# Mutational analysis of a minibinder against a Bacillota DUF192 protein

The target is a DUF192 domain-containing protein from Bacillota.

Target sequence: MKTVEIKKNGESIAKVWHARGYFARLRGLLGRSLQEDGGMLLTPCNAIHTVGMGYPIDALYLDKEGRVLRVDDAIAPGKVMPLQRGAKHVLELPEGSAKRRGIAAGDVLEVIR

Starting binder sequence: SEEEFIEAVAEALFILENRGSEIEQARLLMIVVTILRKAGYSDSEIQEFLDRLEEKFDEKLEQ

Structure prediction before any mutation:
């Protein structure tokens, strides 16, 4: 599975797996461990769950231009989150990443292939 | 055997794929992980199982 770099204002914030295949998106982070600068970008995706996860995560819901529509901070394992209207991607990051990096709704993230 | 179990799960996911039901596939994966945990699989063993499952499922899509 390929990785992509995520930037905010030209600064690299993560290098994440890019889940584009059906099974990769279906599985998500299930059975995977995250590094501090890692994560997963799911495309297409507008909703996620954390059932079967062993650790909390942040979820960033992005439109087709990479604009953050919603941030779900520190989602506990075993949750089903509401879909986000307009989202074309979901970026899953380690717990607390959004706060540490100052990422909020309205920010535009760049996906570097 | 474990390989036969992986093959059976991959076949079930493939049947569900042909029905277009992503929700049912997600539920099947959750059930499988639950079974493996109750059978005493460690997190790393579950990760290996799911990696092998993905390979088997991808092979079925290519056929």
């Amino acid at each position: 599975m390929k990785t992509v770099e995520i930037k905010k204002n030209g600064e690299s914030i993560a290098k994440v797996w890019h889940a584009r295949g059906y099974f990769a998106r279906l599985r998500g982070l299930l059975g995977r461990s995250l590094q501090e600068d890692g994560g997963m970008l799911l495309t297409p995706c507008n909703a996620i769950h954390t059932v079967g996860m062993g650790y909390p995560i942040d979820a960033l819901y992005l439109d087709k231009e990479g604009r953050v529509l919603r941030v779900d901070d520190a989602i506990a394992p075993g949750k089903v989150m509401p879909l986000q209207r307009g989202a074309k991607h979901v970026l899953e990051l380690p717990e607390g990443s959004a706060k540490r990096r100052g990422i909020a709704a309205g920010d535009v993230l760049e996906v570097i292939r | 055997s474990e390989e036969e179990f992986i093959e059976a799960v991959a076949e079930a996911l493939f049947i569900l794929e042909n029905r277009g039901s992503e929700i049912e596939q997600a539920r099947l994966l959750m059930i499988v992980v639950t079974i493996l945990r109750k059978a005493g699989y460690s997190d790393s063993e579950i990760q290996e199982f799911l990696d092998r499952l993905e390979e088997k499922f991808d092979e079925k899509l290519e056929q």

All structures and binding outcomes described here are predicted from models of the target–binder complex, and none is measured.

## 1. E54K

E54K, in the binder's third helix, is predicted to bind worse than the starting design. The mutation reverses a charge, but neither sequence settles into a reliable position on the target, so contacts cannot explain the loss. The starting design is retained.

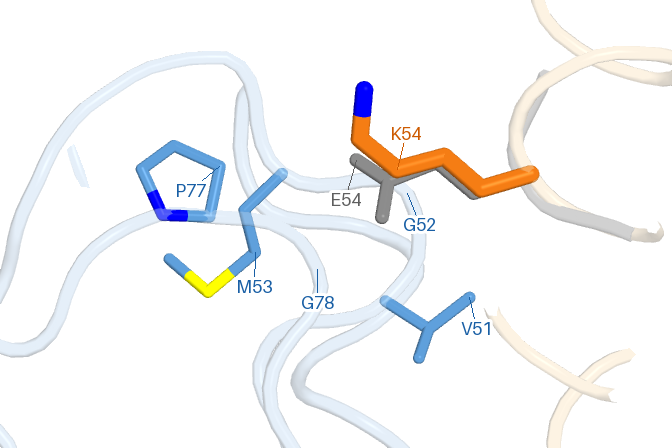
E54K near target Val51, Gly52, Met53, Pro77 and Gly78, with the old binder superposed on the new pose, the old side chain in gray, the new one in orange and target residues in blue. These views use one predicted model apiece and draw its polar contacts as dashes; the text follows the consensus of the predictions, so the two can differ.

## 2. D58E

D58E leaves predicted binding essentially unchanged. The acidic side chain in helix 3 becomes one methylene longer, but Glu58 finds no lasting contact with the target. The mutation is dropped.

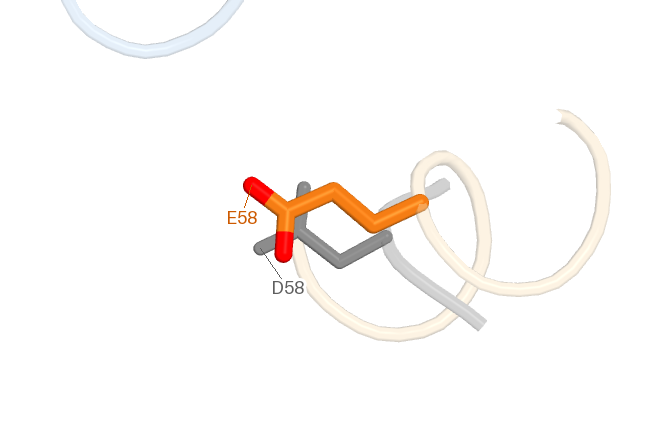
D58E, with no target residue near enough to be shown.

## 3. Q25T

The calculation is indifferent to Q25T in helix 2. Threonine is shorter than glutamine and β-branched, but the binder's placement remains uncertain with either, so no interactions can be compared. Gln25 stays.

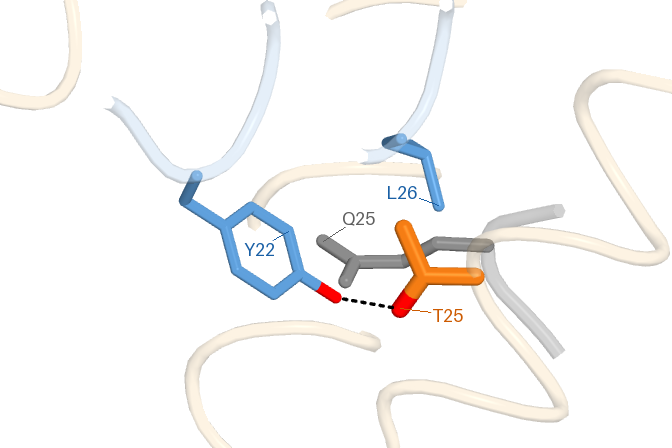
Q25T beside target Tyr22 and Leu26.

## 4. R27L and M30G

R27L and M30G, both in helix 2, together give a large predicted gain. The binder, previously without a well-defined pose, now docks. Its Leu27 packs against target His49, Val51 and Val80 and forms a backbone hydrogen bond to His49, while its Gly30 lies lightly against target Leu30, His49, Val51 and Gly52.

Leucine plausibly suits this largely nonpolar patch better than a charged arginine, and removing the methionine side chain may let the helix approach more closely. Neither mutation is tested alone, so the credit is shared. This variant becomes the best design so far.

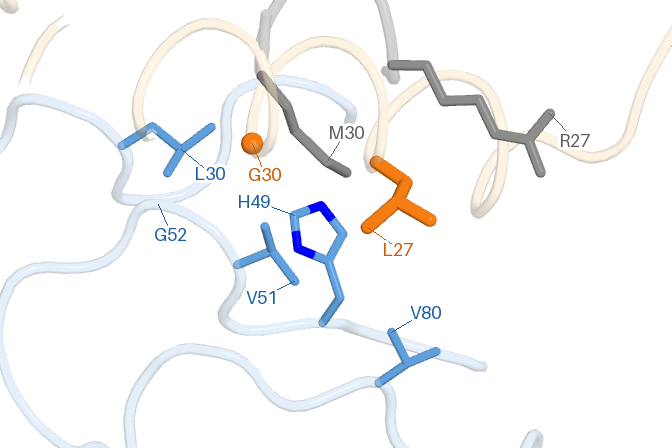
M30G and R27L among target Leu30, His49, Val51, Gly52 and Val80.

## 5. E22L and I46R

With E22L in helix 2 and I46R in helix 3, the modelled interaction gets much weaker. Binder Glu22 forms a salt bridge with target Arg25, which Leu22 exchanges for packing on Tyr22, Arg25 and Leu26. Binder Ile46 grazes target Gly31, whereas Arg46 holds no consistent contact. Elsewhere, binder Leu13 gains packing on target Leu26, but Thr34 loses its hydrogen bond to the backbone of target Gly52.

A long, charged arginine may fit poorly where isoleucine sits, although this pair cannot show which mutation is responsible. Both are discarded.

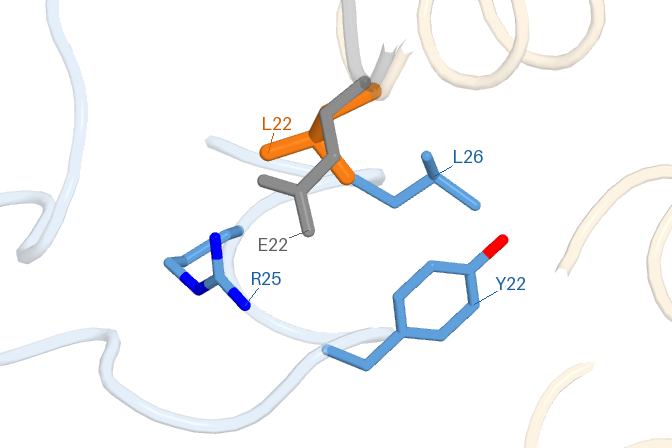
E22L with target Tyr22, Arg25 and Leu26.

## 6. D43E

D43E, in helix 3, produces no appreciable predicted change. Neither aspartate nor the longer glutamate engages the target steadily in this design, and the variant is set aside.

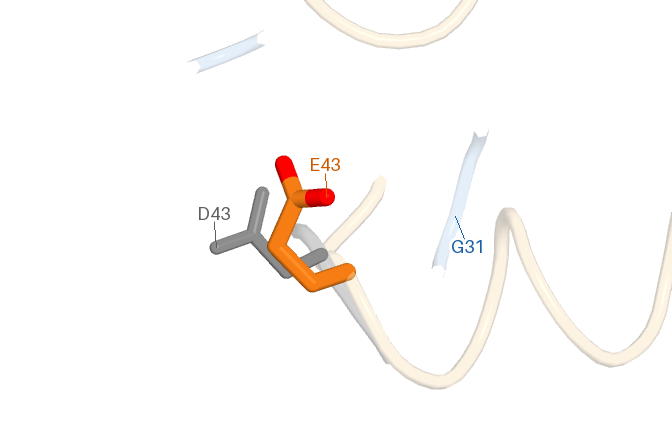
D43E near target Gly31.

## 7. I31F and L50N

Combining I31F in helix 2 with L50N in helix 3 is computed to be neutral. Phe31 packs on target Val51, which the smaller isoleucine only brushes. Asn50 keeps the contact that leucine makes with target Arg27 but loses the one with Leu30. Binder Glu22, Leu29 and Asp43 also gain packing on target Tyr22, Leu30 and Gly31, respectively. These gains and losses may cancel, and neither mutation is kept.

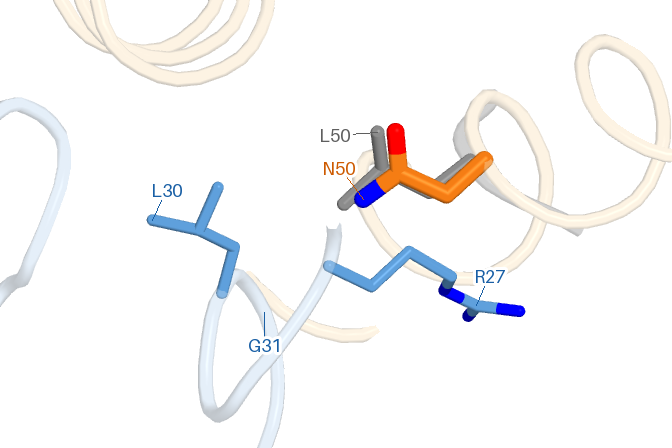
L50N beside target Arg27, Leu30 and Gly31.

## 8. L53G

L53G, in helix 3, is disfavored by the calculation. Leu53 packs against target Phe23, whereas glycine scarcely reaches the ring. New contacts appear, with binder Gln47 packing on target Gly31 and Glu54 forming salt bridges to target Arg27 and Arg32, but they do not compensate. The likely cost is lost nonpolar cover on Phe23, perhaps compounded by glycine's tendency to loosen a helix. Leu53 is retained.

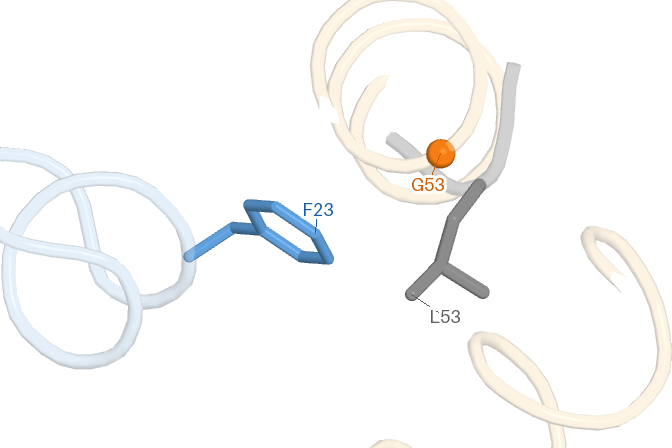
L53G facing target Phe23.

## 9. E54L

The E54L variant is predicted to bind about as well as the best design so far. Glutamate and leucine both pack on target Phe23, which suggests that this contact relies on the side chain's carbon atoms and needs no negative charge. Glu54 remains in place.

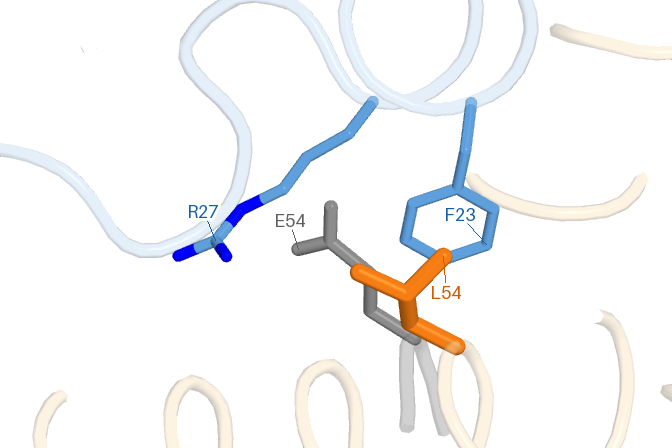
E54L with target Phe23 and Arg27.

## 10. I23S and L27I

I23S and L27I, both in helix 2, leave the modelled interaction about as strong as before. Ile23 packs on target Ile48 and His49, while the small, polar serine makes no steady contact. Ile27 still packs on His49 but lacks leucine's backbone hydrogen bond and its contacts with target Val51 and Val80. Binder Glu22 gains packing on target Tyr22 and Leu26. Either this offsets the losses or the lost contacts contribute little. The pair is not carried forward.

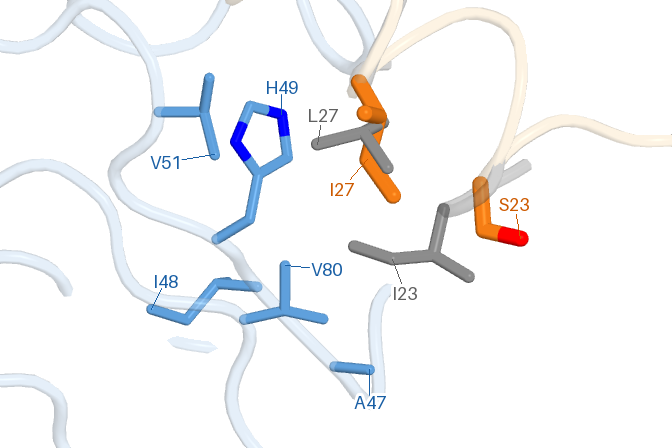
L27I and I23S with target Ala47, Ile48, His49, Val51 and Val80.

## 11. E17Y

E17Y, in helix 1, brings a predicted gain. Both the old and the new residue pack on target Tyr22, so the difference appears to lie in the quality of that contact. An aromatic ring offers a broader, less polar surface than glutamate and avoids holding a charge against the target's ring. Tyr17 joins the best design so far.

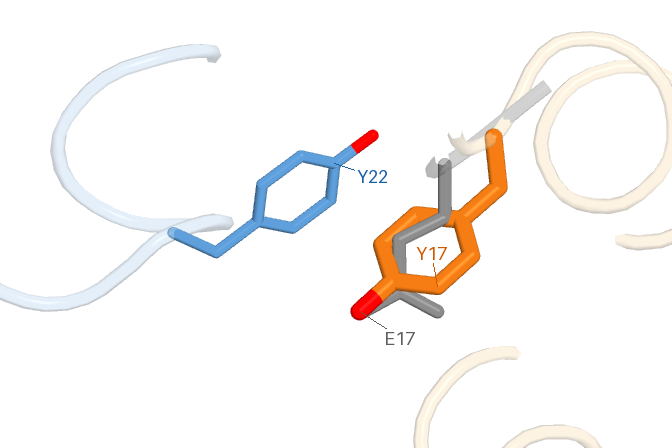
E17Y next to target Tyr22.

## 12. Q47G

Q47G, in helix 3, is computed to be favorable. Glutamine and glycine alike make only glancing contact with target Arg27 and Gly31. The differences lie elsewhere: binder Ile46 now packs on Gly31, while binder Ile23 loses its packing on target Ile48 and His49. Removing the side chain may let helix 3 settle closer to the loop around Gly31, although the contacts only hint at this. Gly47 is carried forward.

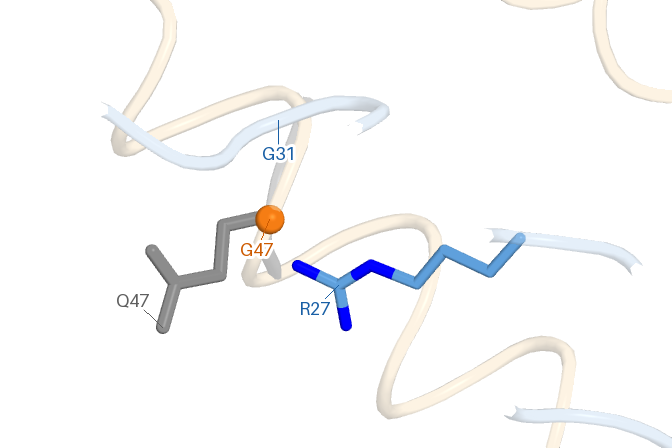
Q47G near target Arg27 and Gly31.

## 13. L53V

L53V makes little difference to predicted binding. Valine is smaller than leucine but still packs on target Phe23. Taken with the loss predicted for glycine, this suggests that position 53 needs a nonpolar side chain able to reach the ring, with some latitude in shape. The design keeps leucine.

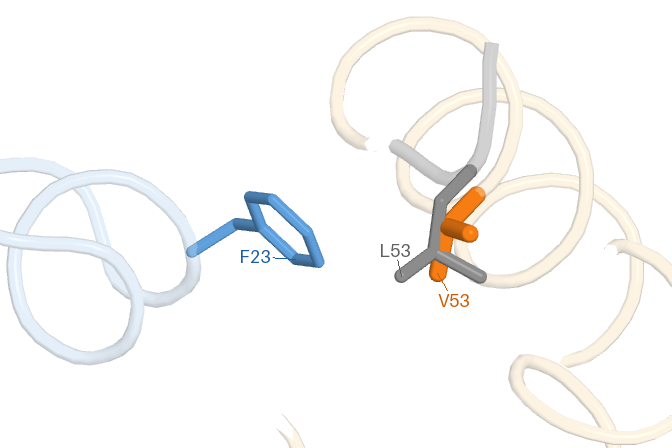
L53V facing target Phe23.

## 14. V33A and D43E

The modelled interaction gets stronger with V33A in helix 2 and D43E in helix 3. Ala33 keeps valine's packing on target Gly52 but gives up that on Leu30. Asp43 only skims target Gly31, Arg32 and Ser33, whereas Glu43 packs on Gly31 and hydrogen-bonds to the backbone of Gly31 and Arg32.

The longer side chain plausibly brings the carboxylate within reach of this loop. D43E alone is neutral in variant 6, however, so any benefit seems to depend on context, such as Ala33 or the Tyr17 and Gly47 acquired since. The gain can be assigned only to the pair, and both mutations are kept.

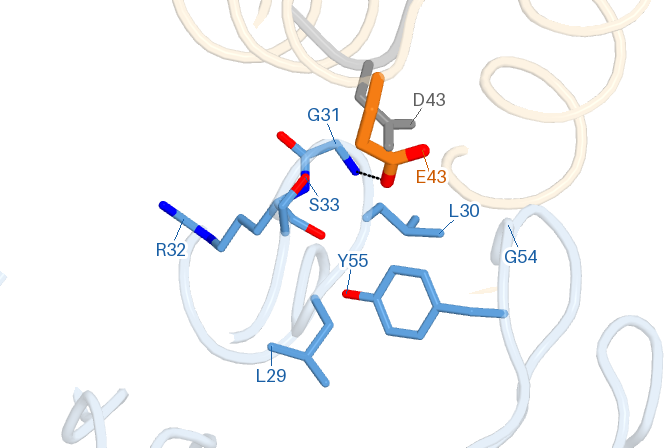
D43E with target Leu29, Leu30, Gly31, Arg32, Ser33, Gly54 and Tyr55.

## 15. E22V

For E22V, the calculation shows no clear preference. Glu22 packs on target Tyr22 and Leu26 and forms a salt bridge with Arg25. Valine loses the bridge and meets the other two only lightly, and binder Ala26 no longer packs on target Leu26. The salt bridge thus appears dispensable here, which casts suspicion on I46R in variant 5 without proving it the cause. Glu22 is retained.

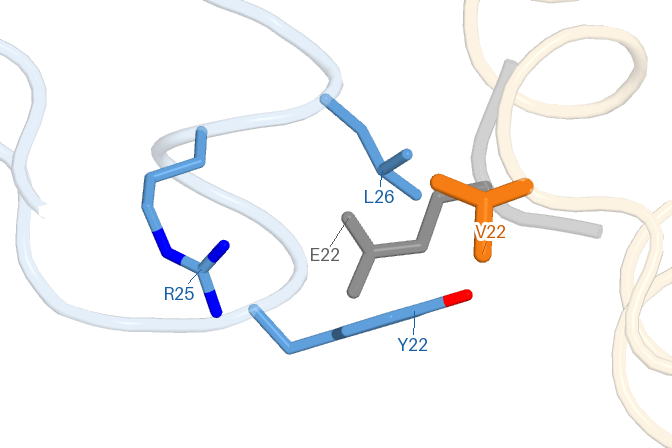
E22V with target Tyr22, Arg25 and Leu26.

## 16. E55K

E55K has no notable effect on the modelled interaction. Neither residue at this helix 3 position maintains contact with the target, which probably explains why the charge reversal is tolerated. The mutation is not adopted.

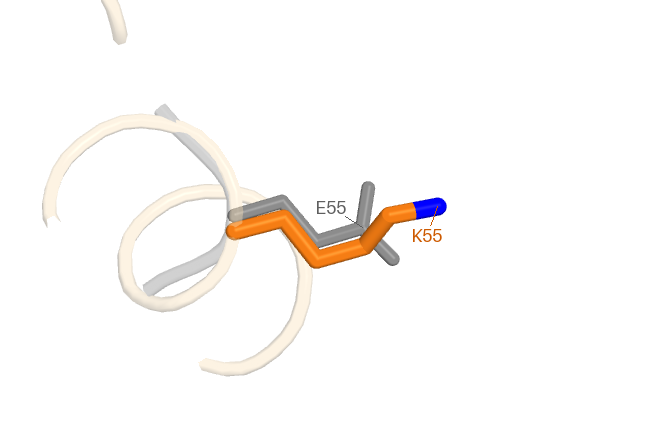
E55K, with no target residue within range of the view.

## The final design and the target's preferences

The best design overall is variant 14, which carries E17Y, R27L, M30G, V33A, D43E and Q47G. It is predicted to bind far better than the starting design, through a confidently modelled interface.

Final binder sequence: SEEEFIEAVAEALFILYNRGSEIEQALLLGIVATILRKAGYSESEIGEFLDRLEEKFDEKLEQ

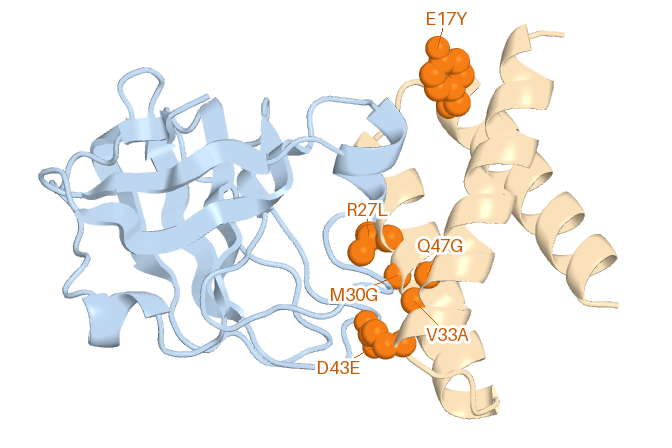
The final complex, with the target in pale blue, the binder in pale orange and side chains that differ from the start as orange spheres.

The predictions favor nonpolar cover for the target's helical Tyr22, Phe23 and Leu26. Binder Tyr17 and Phe57 pack on Tyr22, and Gln25 hydrogen-bonds to it. Leu29, Leu53 and Glu54 meet Phe23, while Ala26 and Leu29 rest on Leu26. An aromatic ring is preferred over glutamate at position 17, and leucine or valine serves at 53.

Along the target's loop from His49 to Gly52, the calculation favors an aliphatic residue at binder position 27 together with glycine at 30. Alanine suffices at 33, and Thr34 and Arg37 hydrogen-bond to the Gly52 backbone. Near target Gly31, the favored arrangement is glycine at binder position 47, isoleucine at 46 and, in combination with Ala33, a glutamate at 43 that reaches the backbone.

Binder Leu50 packs on target Arg27 and Leu30, and Asp51 and Glu22 form salt bridges with target Arg27 and Arg25, respectively. The Glu22 bridge appears optional, and the new bridges in variant 8 do not make up for lost packing. The predictions argue against keeping arginine at 27 together with methionine at 30, stripping the side chain from 53, or combining leucine at 22 with arginine at 46.